User: My target is a plasmid stabilization system protein from Pseudomonadota: MSRVRFTSSAEADLLELWLTIAEENLVAADELLDTIQSTVSLLDSQPEMGRARPELADRLRSIPTRTPYIIFYLPDAGGLLVVRVLHHARDIDAEYFS

My starting design is an antibody Fv: VH: EVKLEESGGGLVQPGGSMKLSCAASGFPFDTLAMDWVRQSPEKGLEWVAEIKSESKNYAIHYAESVKGRFTVSRDDSKSSVYLQMNSLRAEDTGIYYCSGRYRGYWGQGTLVTVSA VL: QVVLTQSPGIMSASPGEKVTITCSASSSLGSIYWFQQKPGTSPKLWIYSTSFLASGVPARFRGSGSGTSYSLTISRMEAEDAATYYCQQSYGGTITFGGGTKLEIK

Backbone model:
Amino acid sequence: MSRVRFTSSAEADLLELWLTIAEENLVAADELLDTIQSTVSLLDSQPEMGRARPELADRLRSIPTRTPYIIFYLPDAGGLLVVRVLHHARDIDAEYFS
Amino acid sequence: EVKLEESGGGLVQPGGSMKLSCAASGFPFDTLAMDWVRQSPEKGLEWVAEIKSESKNYAIHYAESVKGRFTVSRDDSKSSVYLQMNSLRAEDTGIYYCSGRYRGYWGQGTLVTVSA
Amino acid sequence: QVVLTQSPGIMSASPGEKVTITCSASSSLGSIYWFQQKPGTSPKLWIYSTSFLASGVPARFRGSGSGTSYSLTISRMEAEDAATYYCQQSYGGTITFGGGTKLEIK
Repeated sequence: MSRVRFTSSAEADLLELWLTIAEENLVAADELLDTIQSTVSLLDSQPEMGRARPELADRLRSIPTRTPYIIFYLPDAGGLLVVRVLHHARDIDAEYFS
Repeated sequence: EVKLEESGGGLVQPGGSMKLSCAASGFPFDTLAMDWVRQSPEKGLEWVAEIKSESKNYAIHYAESVKGRFTVSRDDSKSSVYLQMNSLRAEDTGIYYCSGRYRGYWGQGTLVTVSA
Repeated sequence: QVVLTQSPGIMSASPGEKVTITCSASSSLGSIYWFQQKPGTSPKLWIYSTSFLASGVPARFRGSGSGTSYSLTISRMEAEDAATYYCQQSYGGTITFGGGTKLEIK
């Protein structure tokens, strides 16, 4: 049984991106989340497939999705911890992970 | 602080009319669709009406149970949404909330009682 | 319009017990949404897009389902989880709610 967990910051990221899109198109908002979740599921089976991001935080890795959003995570014993889900156009620096 | 405050409820006879108001503050009201949702012990939560923002041309939708009897409107300059209720029936009794869709913006509600 | 049927209408659970609340739709949906309401307060978005927890919702909650069959599960009941839970849909062109499930602590 895989153990995928989300930090409170990652949960807030997902809710905010959904709320923003749901104003325009509820179906598109739900589809965006489904796409992100599909990437998380793939990542759960291969947690080392993302790019190491030591410049942002210790042991942090990232993987793009088929959406404008990037998943930031920590590999975990027997699973993974999603720490942020951020739009690729943002100026992403270490403060997002403090 | 986000605040939604409903007013205008009370006791009314079947066939009567009543206008509810909802005053909003603490968020960009004019960018959000606003809903009226009612609640009764018998039916629980029941969506009543939606009025979209200006960017969606103030599009309006009603629950079938109230169509033709209720009119929703908004005044963005006053950050307010209204519900005009006509031809009221006993089954319209309940607590009426105004709501800012899924963002967690709900008022405390105003009680409407339709009774002979 | 899409009718949502919740089951059970009312139930009790002891602390630590697993709880499952169901929501059945009269036609297939792309997703559903759950609200929690405690007496004297307005409803709060609890689970959105079927399986995603709203901000601040404890990890013991889980949403699942597809098509016409959806559920909310609490892995271990806590006293603070006693509330009425409503499912809600917006896929049918109008918004409808389920009839609610009143969950009580024993």

How does it sit on the target?

Expert: It lies against a helical surface where a hydrophobic patch, including Leu15, Trp18, Leu19, Leu26 and Leu33, is bordered by acidic residues. The heavy chain (HC) reaches Glu16, Glu23 and Glu24, while the light chain (LC) covers much of the patch and hydrogen-bonds to Asp30. All structures and outcomes here are computed predictions, not measurements.

Binder residues carry HC or LC, and unmarked residues are the target's. Numbering is sequential along each chain.

User: HC Arg101 has no steady contact, and LC Phe52 rests on Leu14, Leu33 and Gln37. Does HC Arg101Tyr with LC Phe52Leu make the association less stable?

Expert: Yes, it is predicted to be far less stable, and no reliable pose emerges. Leucine may cover the patch less well than the ring, but either substitution could be responsible.

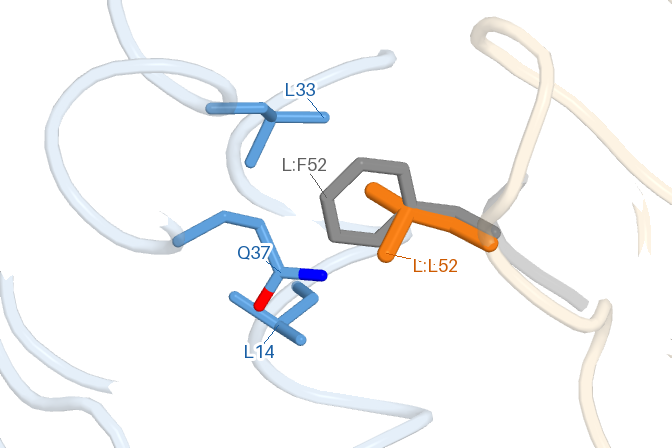
LC Phe52Leu beside Leu14, Leu33 and Gln37, with the old side chain gray, the new one orange and target residues blue. In every panel, a dashed line is a polar contact in that particular model; some don't hold up in repeat predictions, and the text doesn't count them.

User: LC Tyr48, in the framework, hydrogen-bonds to the Leu15 backbone and lies against Leu15, Trp18 and Leu33. LC Ser49 hydrogen-bonds to Asp30. Can I order LC Tyr48Lys with LC Ser49Arg without losing binding?

Expert: No, predicted binding drops sharply. The binder cannot be placed with confidence, perhaps because two long, charged side chains fit poorly beside the hydrophobic patch.

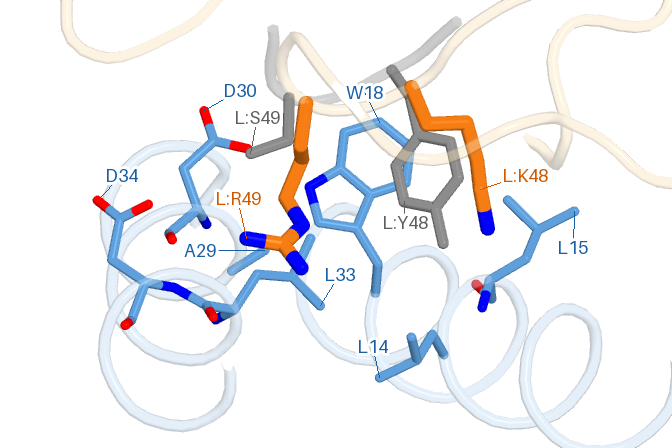
LC Tyr48Lys and LC Ser49Arg, laid onto the earlier pose, near Leu15, Trp18, Asp30 and Leu33.

User: Rate LC Tyr48His alone, replacing that same tyrosine.

Expert: Harmful to predicted binding. Histidine still touches Leu15 and Trp18 but loses Leu33 and the backbone hydrogen bond, probably because it has a shorter reach.

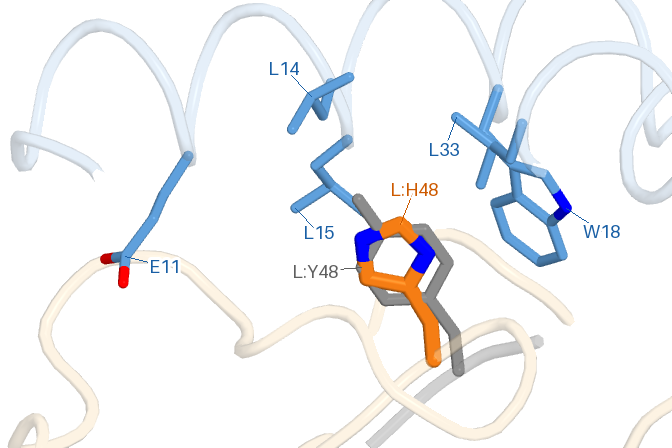
LC Tyr48His near Leu15, Trp18 and Leu33.

User: In CDR-H3, HC Tyr102 touches Trp18, while HC Arg103 forms a salt bridge with Glu16 and touches Leu19. Does HC Tyr102Val with HC Arg103Ala destabilize the complex?

Expert: Yes, modelled stability falls. Both new residues keep hydrophobic contacts, but the salt bridge goes, and LC Tyr33 lets go of Leu26 and Asp30. New hydrogen bonds elsewhere, to Glu23 and Asp30, apparently fail to compensate.

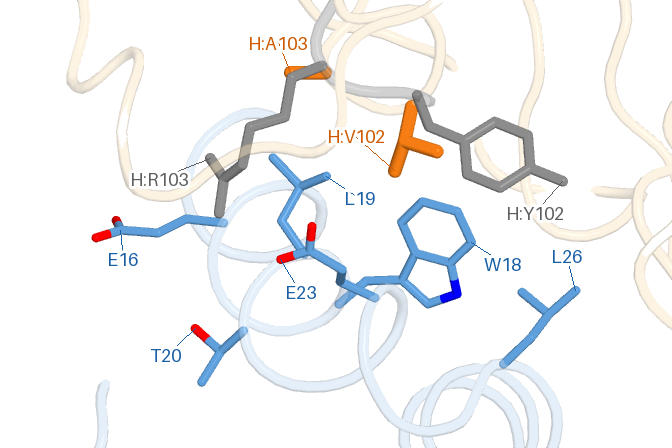
HC Tyr102Val and HC Arg103Ala near Glu16, Trp18 and Leu19.

User: LC Ser90, in CDR-L3, only grazes Leu26. Can I order LC Ser90Ala without losing binding?

Expert: Yes, binding is predicted to improve, and this variant becomes the running best. Alanine also just grazes Leu26, but HC Tyr102 now settles against that leucine, so the benefit may be indirect.

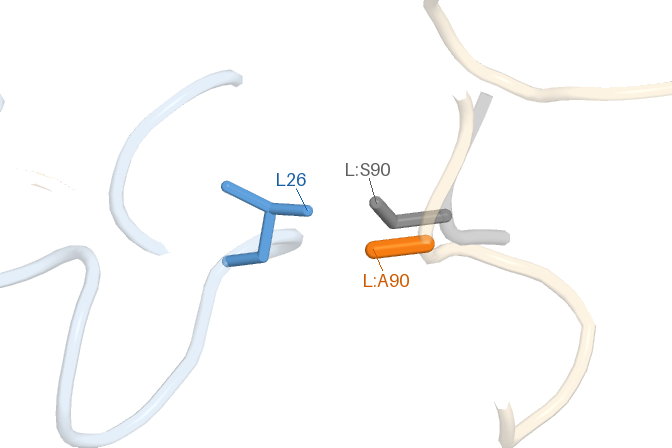
LC Ser90Ala beside Leu26.

User: LC Tyr33, in CDR-L1, touches Trp18 and Leu26 and hydrogen-bonds to Asp30. LC Tyr48 still holds the patch and the Leu15 backbone. Rate LC Tyr33Trp with LC Tyr48Trp.

Expert: Harmful relative to the running best, the prediction says. LC Trp33 keeps only Trp18, and LC Trp48 adds Leu14 but loses the backbone bond. Larger rings seem a poor trade for two hydrogen-bonding hydroxyls.

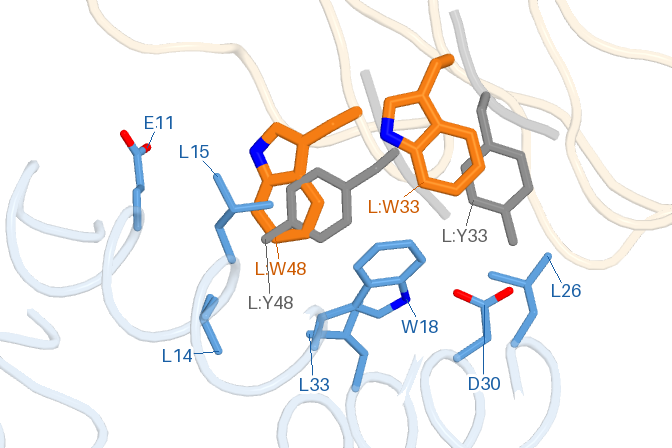
LC Tyr33Trp and LC Tyr48Trp near Leu14, Leu15, Trp18 and Asp30.

User: HC Ala33, in CDR-H1, touches Glu23, and HC Tyr102 now meets Trp18, Ala22, Glu23 and Leu26. Does HC Ala33Gly with HC Tyr102Arg weaken the association?

Expert: No, computed stability is about the same, and neither is kept. The glycine backbone hydrogen-bonds to Glu23, while the arginine touches Trp18 and Ala22 and bonds to the Ala22 backbone. HC Arg101 takes over Glu16 and Leu19 from HC Arg103. The new bonds may offset lost packing on Leu26.

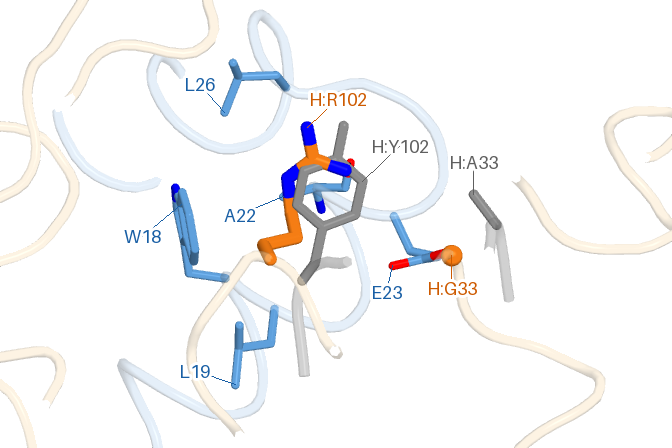
HC Ala33Gly and HC Tyr102Arg near Trp18, Ala22, Glu23 and Leu26.

User: HC Leu32 leans on Glu23, and LC Tyr48 on Leu15, Trp18 and Leu33. Is HC Leu32Ile with LC Tyr48Arg safe to order?

Expert: No, binding is expected to fall steeply, with no dependable pose. Putting a charge against the patch is a plausible cause, though the isoleucine may contribute.

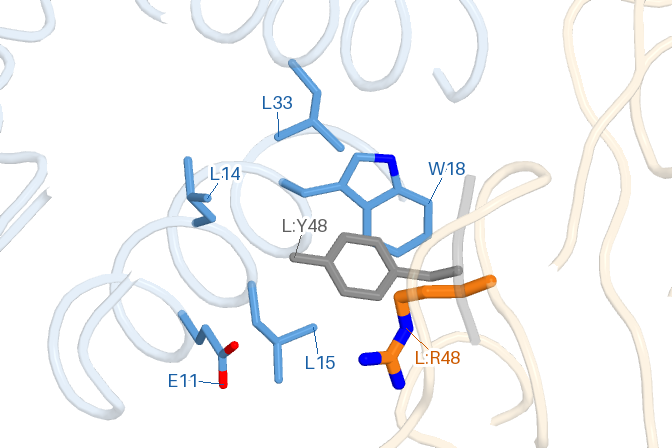
LC Tyr48Arg near Leu15, Trp18 and Leu33.

User: HC Thr31 has no steady contact. LC Tyr91, in CDR-L3, touches Val27 and hydrogen-bonds to Asp30. Rate HC Thr31Ser with LC Tyr91His.

Expert: Neutral in the prediction, so the running best stays. The serine brushes Glu24, and the histidine brushes Val27 without bonding to Asp30. That bond may be dispensable because Asp30 has other partners.

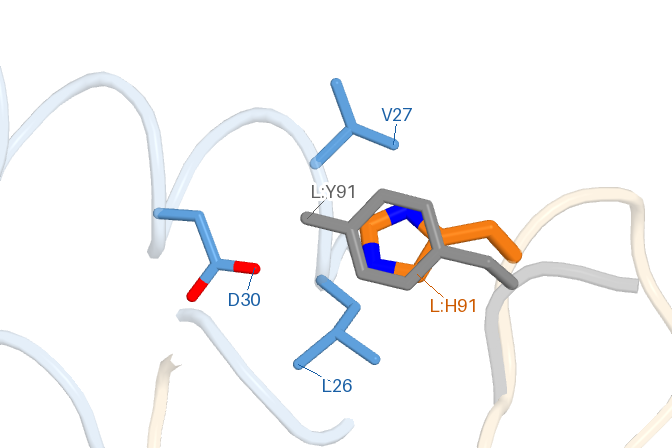
LC Tyr91His near Leu26, Val27 and Asp30.

User: HC Arg103 contacts Glu16 and Leu19, and LC Tyr48 bonds to the Leu15 backbone within the patch. Does HC Arg103Ser with LC Tyr48Gln make the association less stable?

Expert: Yes, predicted stability is far lower, and the pose is uncertain. Removing a salt bridge and an aromatic anchor together probably costs too much.

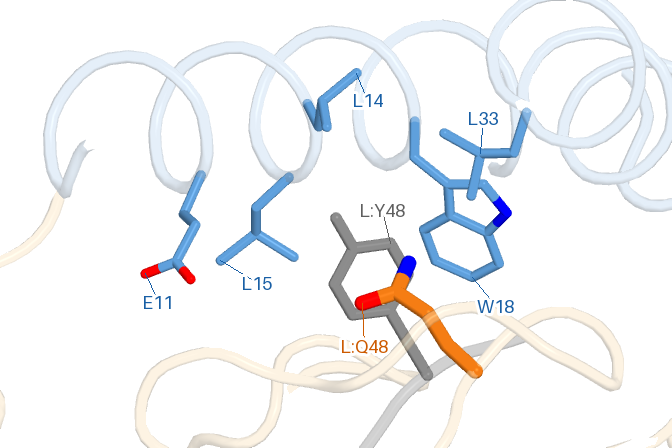
LC Tyr48Gln near Leu15, Trp18 and Leu33.

User: Neither HC Gly104, in CDR-H3, nor LC Ile95, in CDR-L3, steadily touches the target. Can I order HC Gly104Phe with LC Ile95Pro without losing binding?

Expert: Yes, predicted binding improves, and both join the running best. The phenylalanine covers Leu15 and Leu19, while the proline makes no steady contact. HC Arg101 replaces HC Arg103 at Glu16 and Leu19, and HC Lys56 trades packing on Glu24 for a salt bridge. Burying the leucines plausibly helps, though this variant cannot divide the credit.

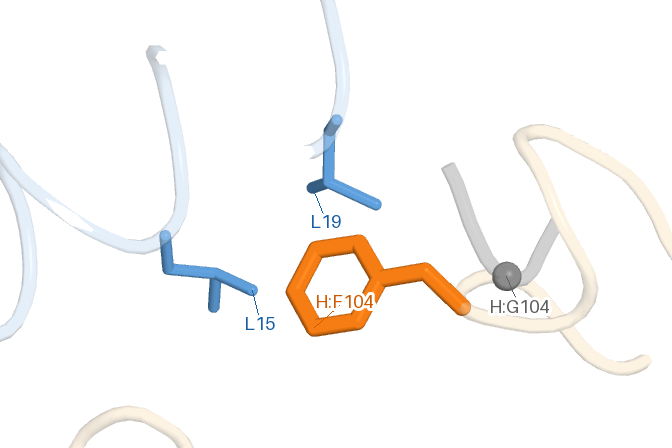
HC Gly104Phe beside Leu15 and Leu19.

User: HC Lys56, in CDR-H2, pairs with Glu24. HC Arg101 pairs with Glu16, touches Leu19 and hydrogen-bonds to Thr20. Rate HC Lys56Arg with HC Arg101His.

Expert: Very harmful to modelled binding. HC Arg56 preserves its salt bridge, whereas HC His101 keeps Leu19 and bonds to Glu23 but loses Glu16 and Thr20. That points toward the shorter, largely uncharged histidine, without isolating it.

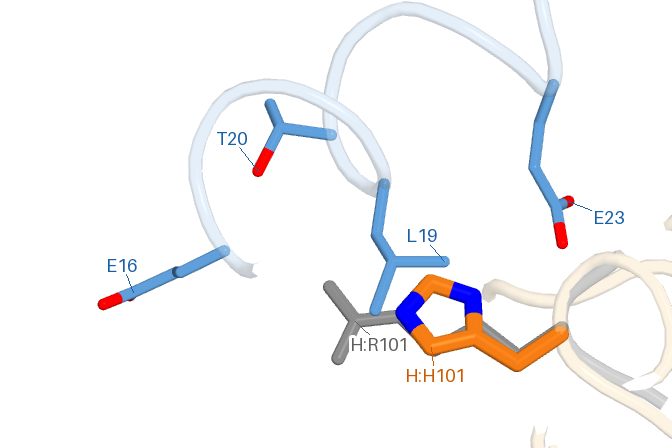
HC Arg101His near Glu16, Leu19, Thr20 and Glu23.

User: HC Tyr102 lies against Trp18, Ala22 and Leu26, and LC Gly30, in CDR-L1, has no steady contact. Does HC Tyr102Arg with LC Gly30Arg destabilize the complex?

Expert: No, it is predicted to become more stable, and both are carried forward. HC Arg102 gives up Trp18 but adds a bond to the Ala22 backbone. LC Arg30 rests on Asp30 and forms a salt bridge with Asp34, and LC Tyr91 gains a bond to the Leu26 backbone. Added positive charge probably suits this acidic surface, although neither arginine is tested alone.

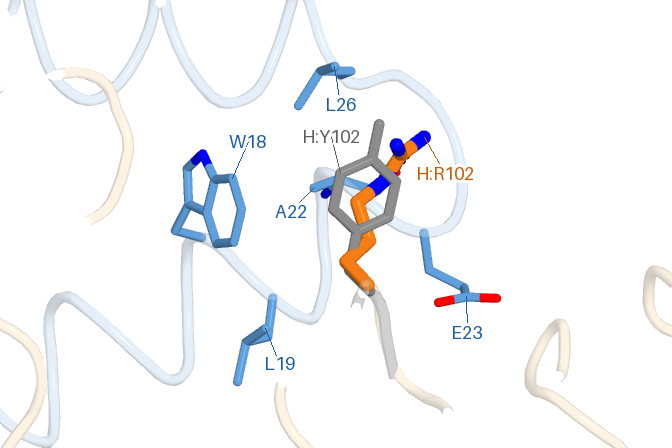
HC Tyr102Arg near Trp18, Ala22 and Leu26.

User: The HC Ala33 backbone bonds to Glu23, while HC Lys56 bonds to the Glu23 backbone and pairs with Glu24. Can I safely order HC Ala33His with HC Lys56Asn?

Expert: Yes, binding is expected to hold steady, though the running best is unchanged. Histidine adds hydrogen bonds to Glu23 and Glu24, while asparagine scarcely reaches Glu24. The gains may balance the lost salt bridge.

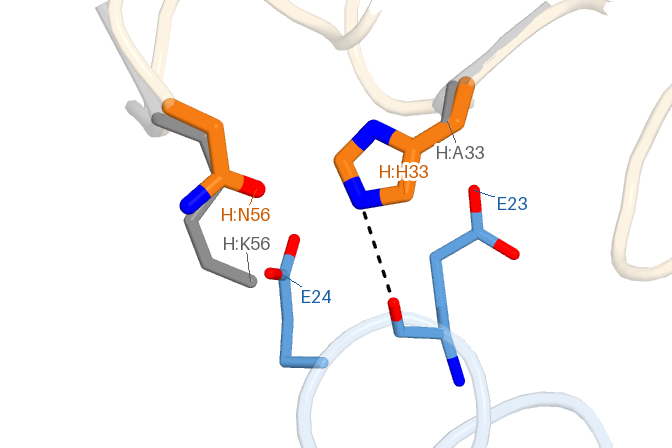
HC Ala33His and HC Lys56Asn beside Glu23 and Glu24.

User: LC Ser51, in CDR-L2, makes no lasting contact. Rate LC Ser51Thr.

Expert: Neutral for predicted binding, and it is not kept. Threonine makes no lasting contact either, which probably explains why the extra methyl group matters little.

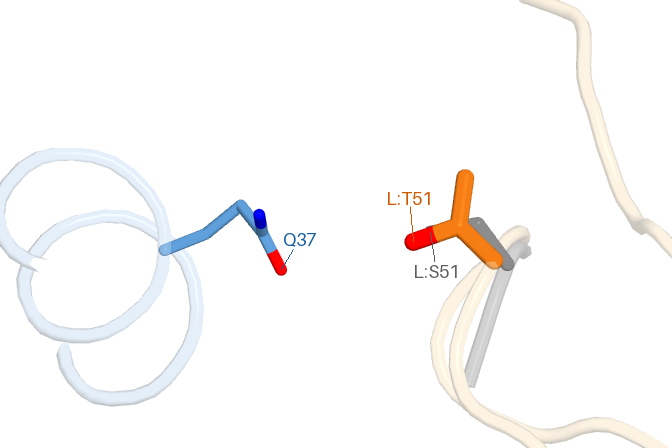
LC Ser51Thr near Gln37.

User: HC Phe104 covers Leu15 and Leu19. Does reverting it with HC Phe104Gly weaken the association?

Expert: Yes, computed stability drops, so the phenylalanine stays. Glycine loses both contacts. This lone substitution shows that the ring contributes in the prediction, probably by burying the two leucines.

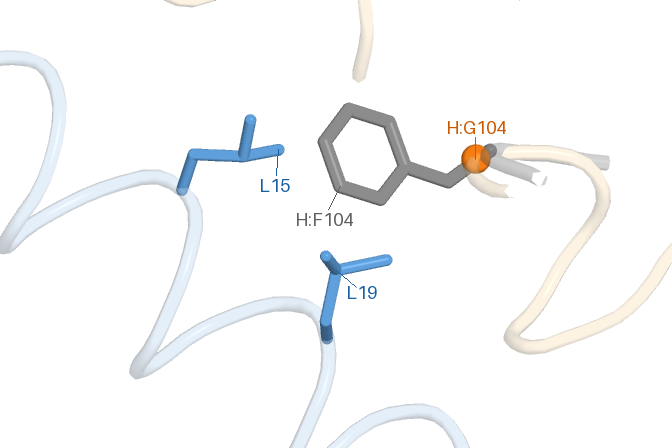
HC Phe104Gly beside Leu15 and Leu19.

User: HC Arg101 engages Glu16, Leu19 and Thr20, and LC Tyr48 engages Leu15, Trp18 and Leu33. Can I order HC Arg101Trp with LC Tyr48Val without losing binding?

Expert: No, a large loss is predicted. Tryptophan keeps only Leu19, adding a bond to its backbone, and valine reaches only Trp18. Hydrophobicity alone apparently cannot replace the original charge, reach and hydrogen bonds.

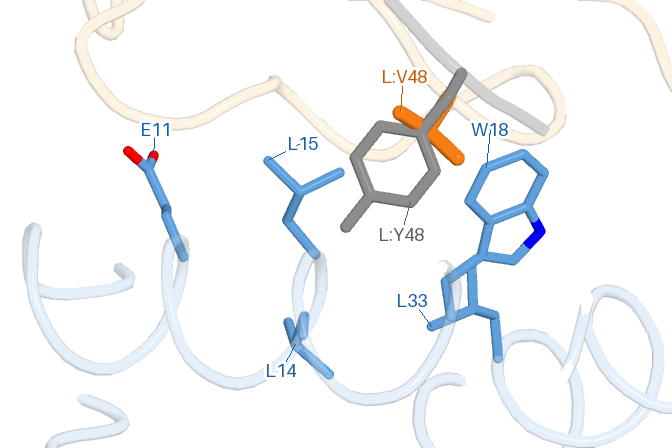
LC Tyr48Val near Leu15, Trp18 and Leu33.

User: In CDR-L2, LC Ser49 bonds to Asp30 and LC Ser55 touches Ala12. Rate LC Ser49His with LC Ser55Lys.

Expert: Neutral, by the prediction, so neither is kept. Histidine bonds to Asp30 and Asp34 and touches Leu33, while lysine stays on Ala12. Losses elsewhere may cancel the gains: LC Arg30 leaves Asp30, and LC Tyr91 loses its bond to the Leu26 backbone.

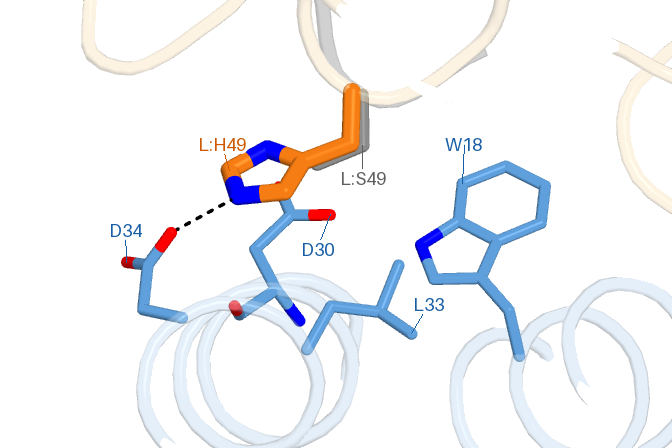
LC Ser49His near Asp30, Leu33 and Asp34.

User: Which design is best overall?

Expert: The one carrying HC Tyr102Arg, HC Gly104Phe, LC Gly30Arg, LC Ser90Ala and LC Ile95Pro. It is predicted to bind far better than the start, with a confidently modelled interface.

Its sequence is: VH: EVKLEESGGGLVQPGGSMKLSCAASGFPFDTLAMDWVRQSPEKGLEWVAEIKSESKNYAIHYAESVKGRFTVSRDDSKSSVYLQMNSLRAEDTGIYYCSGRRRFYWGQGTLVTVSA VL: QVVLTQSPGIMSASPGEKVTITCSASSSLRSIYWFQQKPGTSPKLWIYSTSFLASGVPARFRGSGSGTSYSLTISRMEAEDAATYYCQQAYGGTPTFGGGTKLEIK

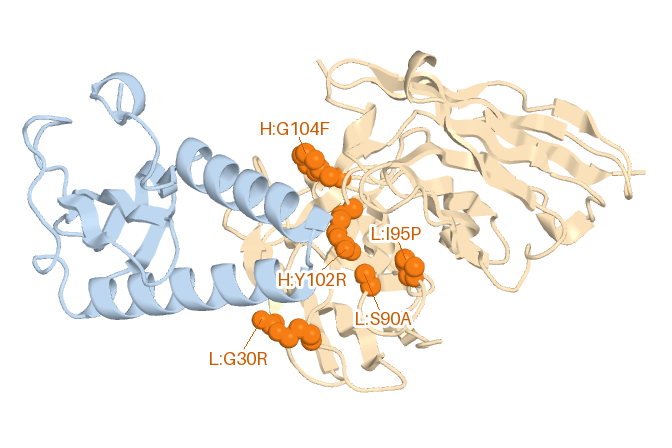
The final complex, with the target pale blue, the binder pale orange and side chains that differ from the start as orange spheres.

User: What does this target want from a binder?

Expert: The predictions favor aromatic rings on the hydrophobic patch. The clearest cases are LC Tyr48, which spans Leu15, Trp18 and Leu33 while bonding to the backbone, and HC Phe104, over Leu15 and Leu19. LC Tyr33 and LC Phe52 extend that cover, and alanine is preferred to serine at LC position 90.

Around the patch, they favor positive charges and hydrogen-bond donors: HC Arg101 at Glu16, HC Arg102 at the Ala22 backbone, LC Arg30 at Asp34, and donors facing Glu23, Glu24 and Asp30. That evidence comes from paired substitutions, and HC Lys56, LC Ser49 and LC Tyr91 each tolerate a polar replacement.

They argue against replacing LC Tyr48, since every variant that does so fares worse, against removing the ring at HC position 104, and against leaving Glu16 without an arginine partner.